The site on this target sets a problem of mixed chemistry. Much of the surface is basic, with lysines and arginines that invite acidic partners. Among them sits an exposed tyrosine, which offers a broad aromatic face, and nearby runs a strand whose backbone can pair with a strand from a binder. A good binder has to satisfy charge, greasy contact and backbone pairing at once.

The target is a DUF4304 domain-containing protein from Bacteria, and the binder is a 65-residue minibinder. Every structure and every binding outcome below was computed; nothing was measured at the bench.

Target sequence: MDKKTVETLFGKALAPRGFKKKGTTWYREAQGLLQVVNLQKSSWGASFYVNLAFVPEGMSVEGMPRPKEYQCPIRIRLTSAYPDKKALIERLLRYEDVEMSDEQRTAGIEGMFHDMVLPFMDRLQTVDDLKRAIEGGTFHNASVILVARKHLGLPPP
Starting binder sequence: DEDEDEDEDELLDEKEREEAKKVQAIDDFIEENFDPDSYEIEVDDNGTVTGTVWKDGKIESKIVL

In the starting model, the binder's second helix carried Glu16, Asp27, Asp28 and Glu31, which formed salt bridges with the target's Lys68, Arg75, Arg77 and Lys86. The same helix lay against the target's Tyr70. The binder's first strand, around Tyr39, paired with the target's strand at Ala142 to Val144. Each step below made two edits to the current lead, which at first was this starting design.

## Step 1: P36H and S38W

All told, the P36H, S38W variant was predicted to bind the target far more weakly, so the current lead stayed. Pro36, in the loop before the first strand, had rested against the target's Asn141. Ser38, at the start of that strand, had hydrogen-bonded to Arg149 and touched Pro157. The variant gave no trustworthy placement, so its new contacts cannot be read. One possible reason is size: tryptophan is far bulkier than serine, and it gives up the small hydroxyl.

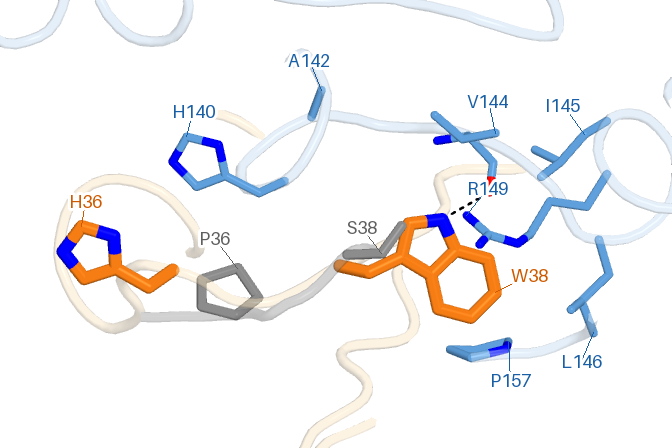
Close-up of S38W and P36H, with the old side chains in gray, the new ones in orange and the target's residues, including His140, Arg149 and Pro157, in blue. Dashes in these pictures mark polar contacts in a single prediction; the text goes by what most predictions agree on, which may be fewer bonds.

## Step 2: E4A and E16Q

The E4A, E16Q form of the binder was predicted to grip the target about as tightly as before, and the current lead was kept. Glu4, in the N-terminal loop, had only brushed the target's Lys21, and Ala4 made an equally faint contact with the target's Lys4. On the second helix, Glu16 lost its salt bridge with Lys68; Gln16 merely grazed Lys68, Tyr70 and Gln71. Glutamine is similar in size to glutamate but neutral, so this salt bridge was probably not essential to the predicted binding.

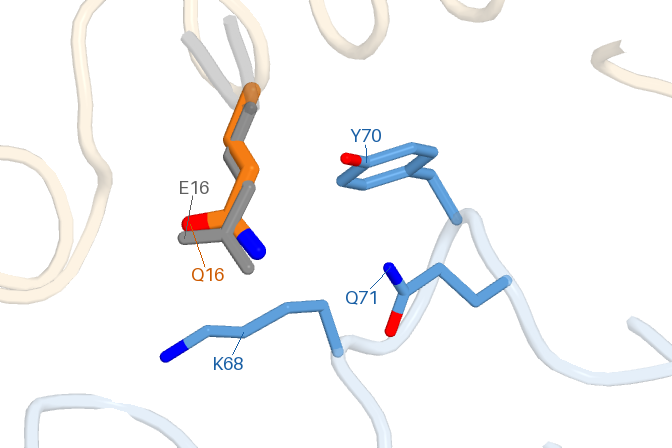
Close-up of E16Q beside the target's Lys68, Tyr70 and Gln71.

## Step 3: E6Q and P36Q

The E6Q, P36Q variant was expected to lose a great deal of affinity for the target, and it was not carried forward. Position 6, on the first helix, had no lasting contact before or after. In the loop, Gln36 exchanged proline's contact with Asn141 for a hydrogen bond to the same residue. Elsewhere, Glu31 lost its salt bridge with Lys86 and Tyr39 lost a backbone hydrogen bond with Ala142. The flexible glutamine may have held the strand less firmly than the rigid proline.

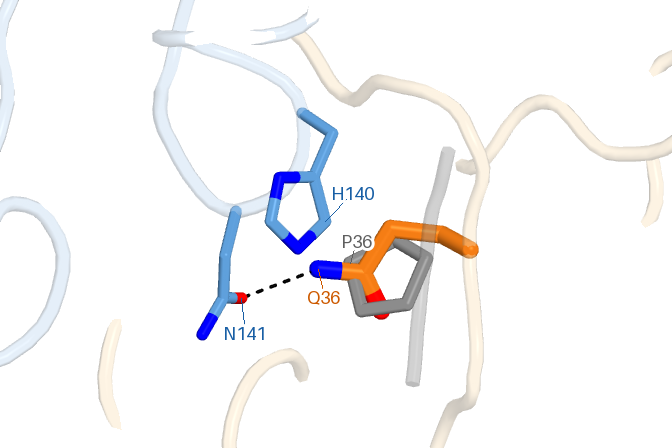
Close-up of P36Q beside the target's His140 and Asn141.

## Step 4: E16I and Y39N

After E16I and Y39N, the binder was expected to show a large loss in affinity relative to the current lead, which stayed in place. Glu16 had paired with Lys68. Tyr39, on the first strand, had covered Asn141, Ala142 and Ser143 while its backbone bonded to Ala142 and Val144. The variant could not be placed with confidence, so neither new side chain can be assigned contacts. Asparagine is smaller than tyrosine and has no ring, which may have left that patch poorly covered.

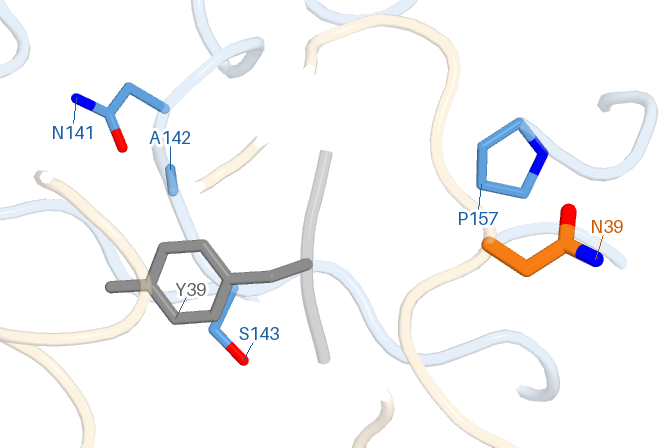
Close-up of Y39N, with the variant laid onto the earlier design's pose, near the target's Asn141, Ala142, Ser143 and Pro157.

## Step 5: D28F and I41L

Judged against the current lead, D28F with I41L conferred weaker predicted binding, and the lead was unchanged. Asp28, on the second helix, had formed a salt bridge with the target's Arg77. Phe28 instead lay against Arg77 and Tyr49. On the first strand, residue 41 kept its backbone hydrogen bond to Ser143 whether it was isoleucine or leucine. The likelier cost was therefore at position 28, where an aromatic ring gained contact area but could not neutralize the arginine's charge.

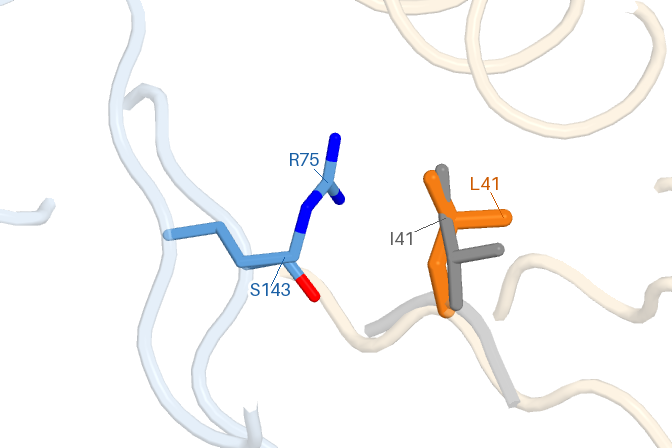
Close-up of I41L beside the target's Arg75 and Ser143.

## Step 6: L11K and Y39K

Note on L11K and Y39K: predicted binding went down, and the current lead was retained. Leu11, near the end of the first helix, had sat against the target's Lys22 and Gly23; Lys11 had no steady partner. Lys39 kept the strand's backbone bonds to Ala142 and Val144 and still touched Ala142 and Ser143, but it lost Asn141. A charged lysine is a poor substitute for greasy or aromatic contact, which may apply at both positions. The step cannot divide the loss between them.

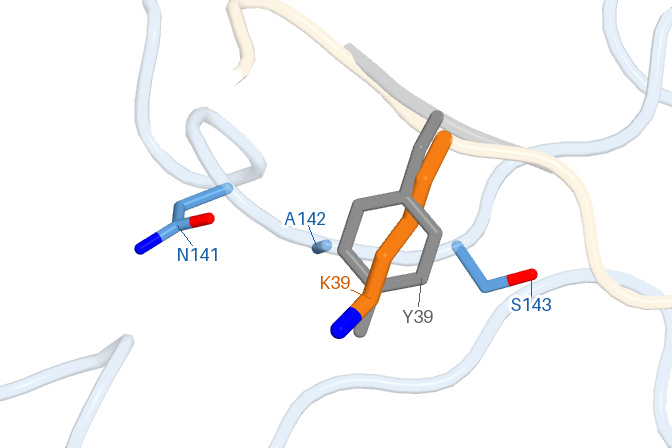
Close-up of Y39K beside the target's Asn141, Ala142 and Ser143.

## Step 7: E6D and Y39W

All told, the E6D, Y39W variant was predicted to bind the target much more weakly, so the current lead remained. Asp6, like Glu6, found no steady partner. Trp39 reproduced every listed contact of Tyr39, both side-chain and backbone. The changes lay around it: Glu31 lost its salt bridge with Lys86, Ile41 its backbone bond to Ser143, and Glu42 its contact with Ile145. Tryptophan is larger than tyrosine, and the extra bulk may have disturbed the neighboring strand residues.

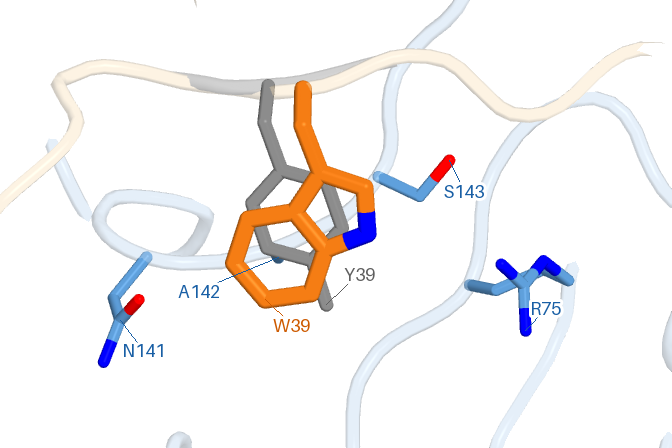
Close-up of Y39W beside the target's Arg75, Asn141, Ala142 and Ser143.

## Step 8: L11N and D28Q

The L11N, D28Q form of the binder was predicted to grip the target far less tightly, and it was set aside. Asn11 lost leucine's contact with Lys22 and Gly23. Gln28 lost the salt bridge with Arg77 and only skimmed Trp44 and Tyr49. Some contact appeared elsewhere, with Glu16 against Lys68 and Gln24 against Tyr49, but it did not rescue the prediction. Neutral glutamine cannot pair with arginine's charge as aspartate can, though the loss at position 11 may have contributed too.

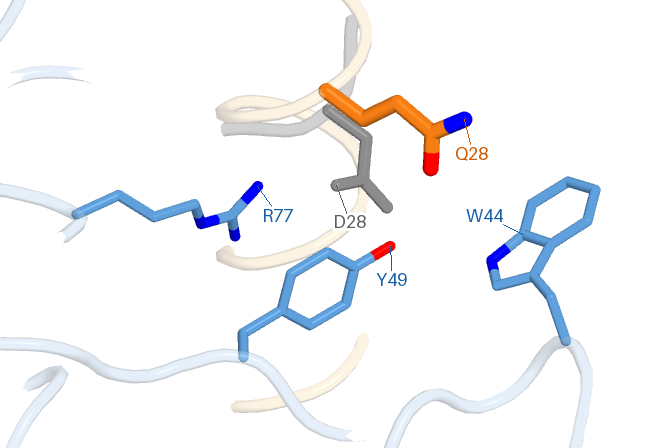
Close-up of D28Q beside the target's Trp44, Tyr49 and Arg77.

## Step 9: D1S and Q24H

The D1S, Q24H variant was expected to gain affinity for the target, and it became the current lead. Residue 1, at the N-terminal tip, had no steady contact as aspartate or as serine. On the second helix, Gln24 had rested against the target's Gln40. His24 kept that contact and added a hydrogen bond to Glu69. That polar bond is the likelier source of the gain, although the two edits were not tested apart.

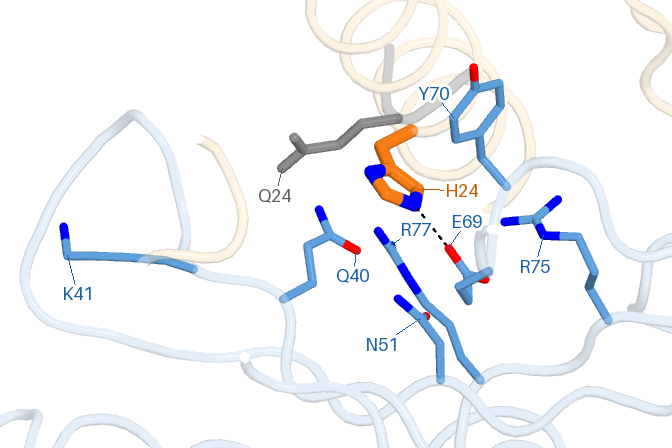
Close-up of Q24H beside target residues including Gln40, Glu69 and Tyr70.

## Step 10: D27N and I30E

After D27N and I30E, the binder was expected to show a large loss in affinity against the current lead, which was kept. Both positions lie on the second helix. Asn27 replaced a salt bridge with Arg75 by hydrogen bonds to Gln40 and Arg77. Glu30 formed salt bridges with Arg75 and Arg77, where Ile30 had only grazed Asn141. The whole binder shifted, however: Lys22, Val23 and Ile26 found new contacts, while Leu12 and Glu16 let go of Lys68 and Ala20 left Tyr70. Moving the acid along the helix may have pulled the binder out of register.

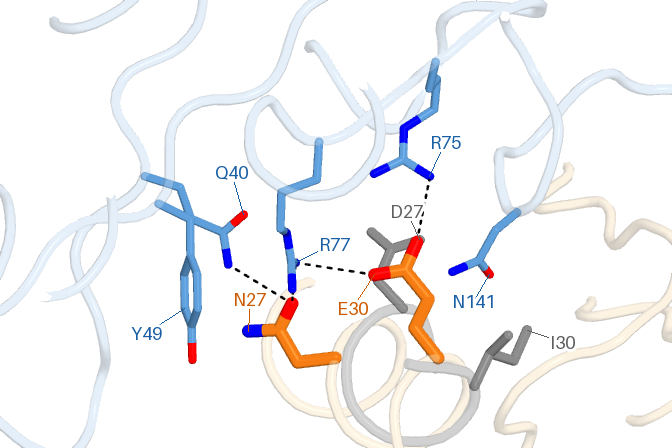
Close-up of D27N and I30E beside the target's Gln40, Tyr49, Arg75, Arg77 and Asn141.

## Step 11: A20M and I30T

Judged against the current lead, A20M with I30T conferred no real change in predicted binding, and the lead stayed as it was. Ala20, on the second helix, faced the target's Tyr70, and the longer Met20 did the same. Ile30 had scarcely met Asn141, and Thr30 lost even that. Pro36 gained a backbone-to-backbone hydrogen bond with Asn141. Both alanine and methionine are apolar, which may be why either could sit against the tyrosine.

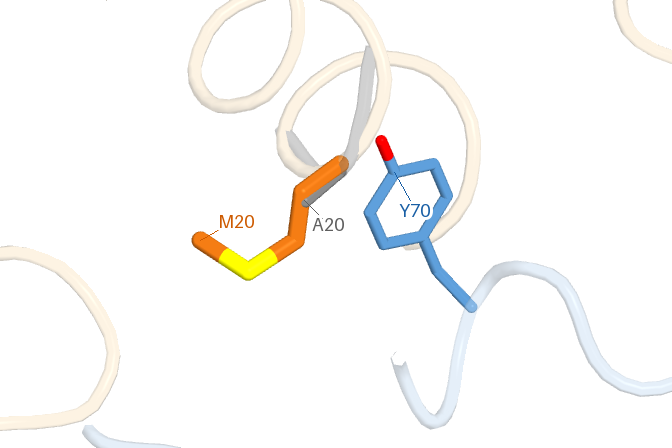
Close-up of A20M beside the target's Tyr70.

## Step 12: E16K and D28S

Note on E16K and D28S: predicted binding fell sharply, and the current lead was retained. Glu16 had bridged to Lys68 and touched Tyr70, while Asp28 had bridged to Arg77. No reliable placement came out for the variant, so its contacts stay unknown. Lys16 would bring a positive charge toward a positively charged lysine, and Ser28 has no charge to offer arginine. Either could have hurt, and this step does not separate them.

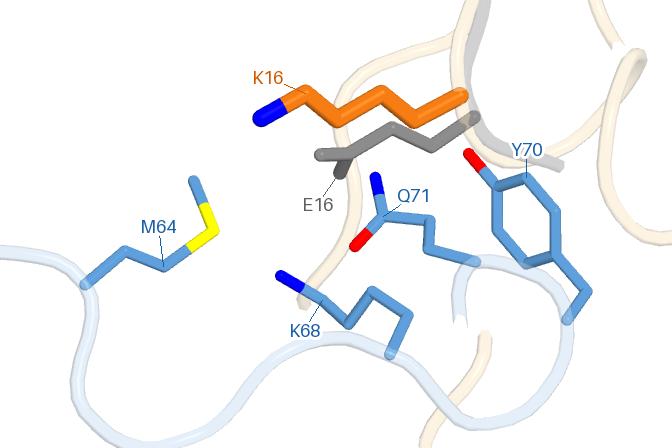
Close-up of E16K, with the variant laid onto the earlier design's pose, near the target's Met64, Lys68, Tyr70 and Gln71.

## Step 13: L11F and E19P

All told, the L11F, E19P variant was predicted to bind the target more weakly, and it was not adopted. Phe11 lost leucine's contact with Lys22 and Gly23, so greasiness alone did not preserve it. On the second helix, Glu19 had both touched Tyr70 and hydrogen-bonded to it; Pro19 kept only the touch. New hydrogen bonds to His140 arose from Asp35 and from the backbone of Pro36, but Leu12 lost Lys68. Proline also tends to disrupt helices, a plausible added cost.

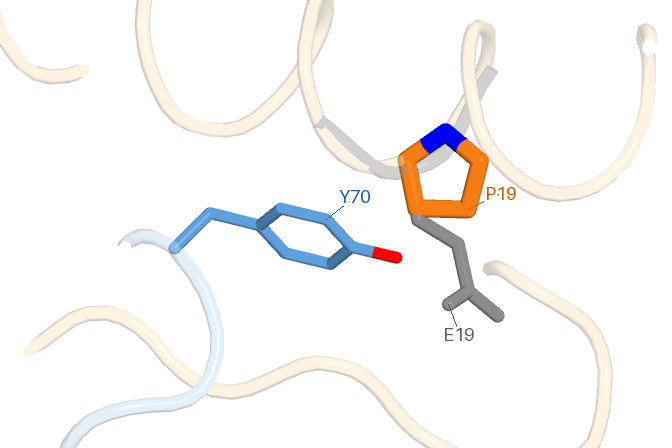
Close-up of E19P beside the target's Tyr70.

## Step 14: E6T and H24L

The E6T, H24L form of the binder was predicted to grip the target far less tightly, and the current lead held. Thr6 was as free of steady contact as Glu6 had been. Leu24 still touched Gln40 and added Tyr49, but the hydrogen bond to Glu69 was gone. Asp7 also came near the target's Glu7, a pairing of like charges. Apolar leucine cannot replace histidine's hydrogen bond, which probably accounts for part of the drop.

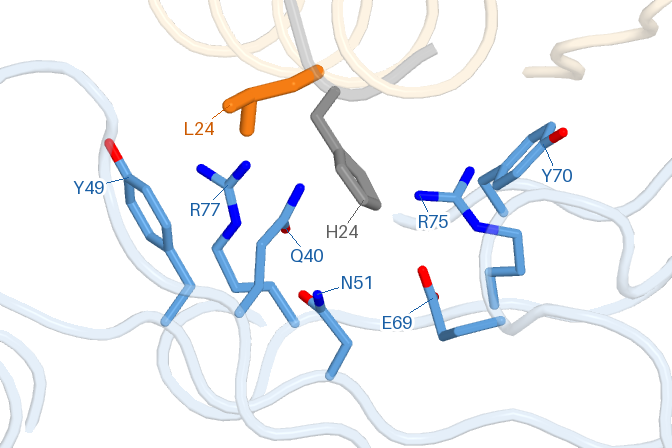
Close-up of H24L beside target residues including Gln40, Tyr49, Glu69 and Tyr70.

## Step 15: E19R and D37H

The E19R, D37H variant was expected to lose affinity for the target, so the current lead stayed. Arg19 kept its contact with Tyr70 but not glutamate's hydrogen bond to it. At the start of the first strand, Asp37 had lightly met Phe139, His140 and Asn141; His37 lightly met only the last two. The missing hydrogen bond at position 19 is the clearer change, though position 37 cannot be excluded.

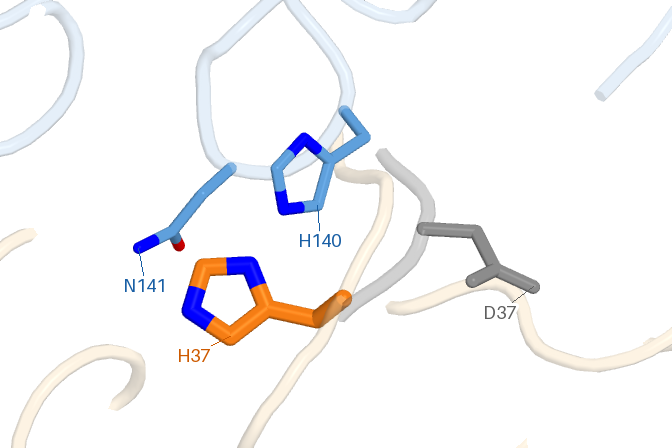
Close-up of D37H beside the target's His140 and Asn141.

## Step 16: D5A and H24G

After D5A and H24G, the binder was expected to show a loss in affinity relative to the current lead, which was kept. Asp5, in the N-terminal loop, had only skirted Lys21, and Ala5 had no steady contact. Gly24 lost both the hydrogen bond to Glu69 and the firm contact with Gln40, leaving a faint brush with Gln40 and Arg77. Glycine has no side chain with which to make either interaction, so position 24 probably mattered more.

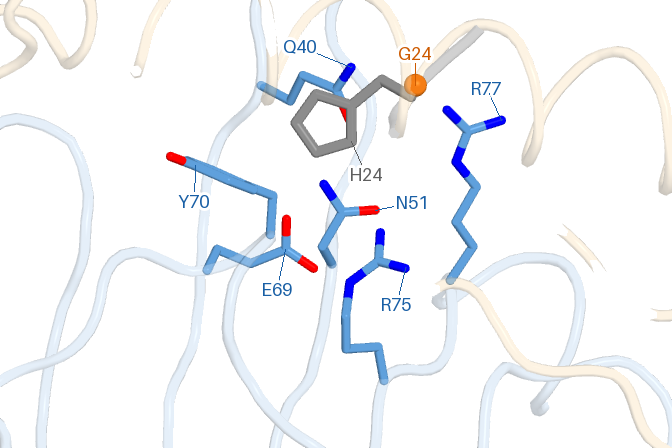
Close-up of H24G beside target residues including Gln40, Glu69, Tyr70 and Arg77.

## Step 17: E6N and E42L

Judged against the current lead, E6N with E42L conferred improved predicted binding, and the pair became the new lead. Asn6 made no steady contact, just like Glu6. On the first strand, residue 42 lay against the target's Ile145 both before and after. Leucine is apolar where glutamate is charged, so it probably suits isoleucine better. Asp7 moved close to the target's Glu7, an unfavorable pairing that did not cancel the gain. The edits were not tested apart.

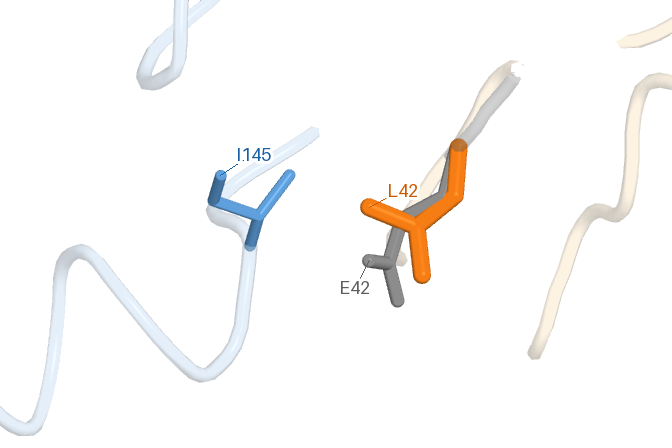
Close-up of E42L beside the target's Ile145.

## Step 18: D7P and E19V

Note on D7P and E19V: predicted binding went down, and the current lead was left unchanged. Asp7, on the first helix, had bridged to the target's Lys4 and touched Thr24, despite the nearby Glu7. Pro7 only grazed Lys3. Val19 still lay against Tyr70 but lost glutamate's hydrogen bond, and Val43 lost its own contact with Tyr70. Neither replacement can supply the negative charge or the polar group it displaced, so both edits may have contributed.

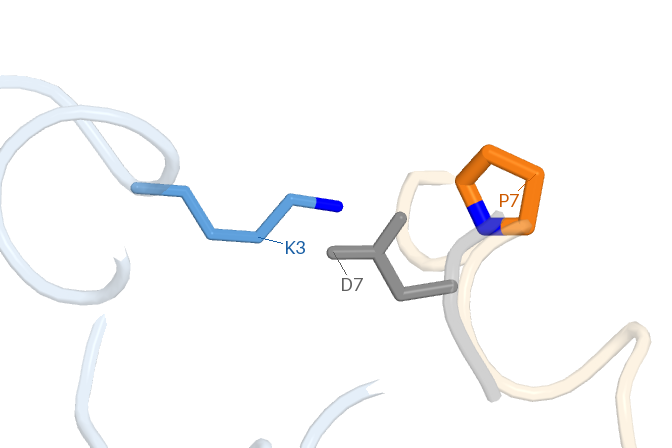
Close-up of D7P, with the old binder laid onto the new pose, near the target's Lys3.

## The design that came out ahead

The best design overall was the lead from step 17, which carries D1S, E6N, Q24H and E42L. It was predicted to bind far better than the starting design, with a confidently modelled interface.

Final binder sequence: SEDEDNDEDELLDEKEREEAKKVHAIDDFIEENFDPDSYEILVDDNGTVTGTVWKDGKIESKIVL

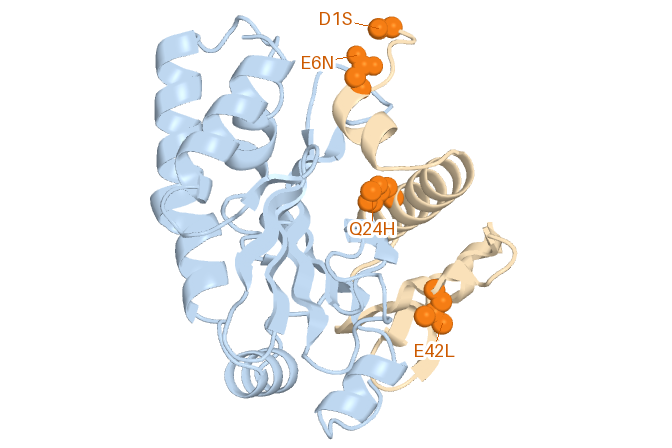
The whole final complex, with the target in pale blue, the binder in pale orange and the side chains that differ from the start as orange spheres.

## What this target wants from a binder

The predictions favor an acidic second helix facing the basic patch. Asp28 opposite Arg77 looks most valuable: phenylalanine, glutamine and serine all did worse there, though always alongside another edit. Asp27 opposite Arg75 also seems worth keeping. Position 16 tolerated neutral glutamine, while the variants with isoleucine or lysine there fared badly.

Around Tyr70, the predictions favor an apolar residue at position 20 and Glu19, which adds a hydrogen bond that proline, arginine and valine all lost. Position 24 favors histidine, which reaches both Gln40 and Glu69; leucine and glycine did worse.

On the first strand, Tyr39 outdid asparagine, lysine and tryptophan, so an aromatic ring of moderate size seems best. Leucine at 42 suits Ile145, and Pro36 looks better left alone. On the first helix, Leu11 kept a contact that lysine, asparagine and phenylalanine all lost, and Asp7 offers charge to the target's lysines.

What to avoid is bringing positive charge toward Lys68, trading away the acids that face arginines, and adding bulk on the pairing strand. Because the edits came in pairs, these remain leanings of the model, and only experiment can show whether any of these designs binds.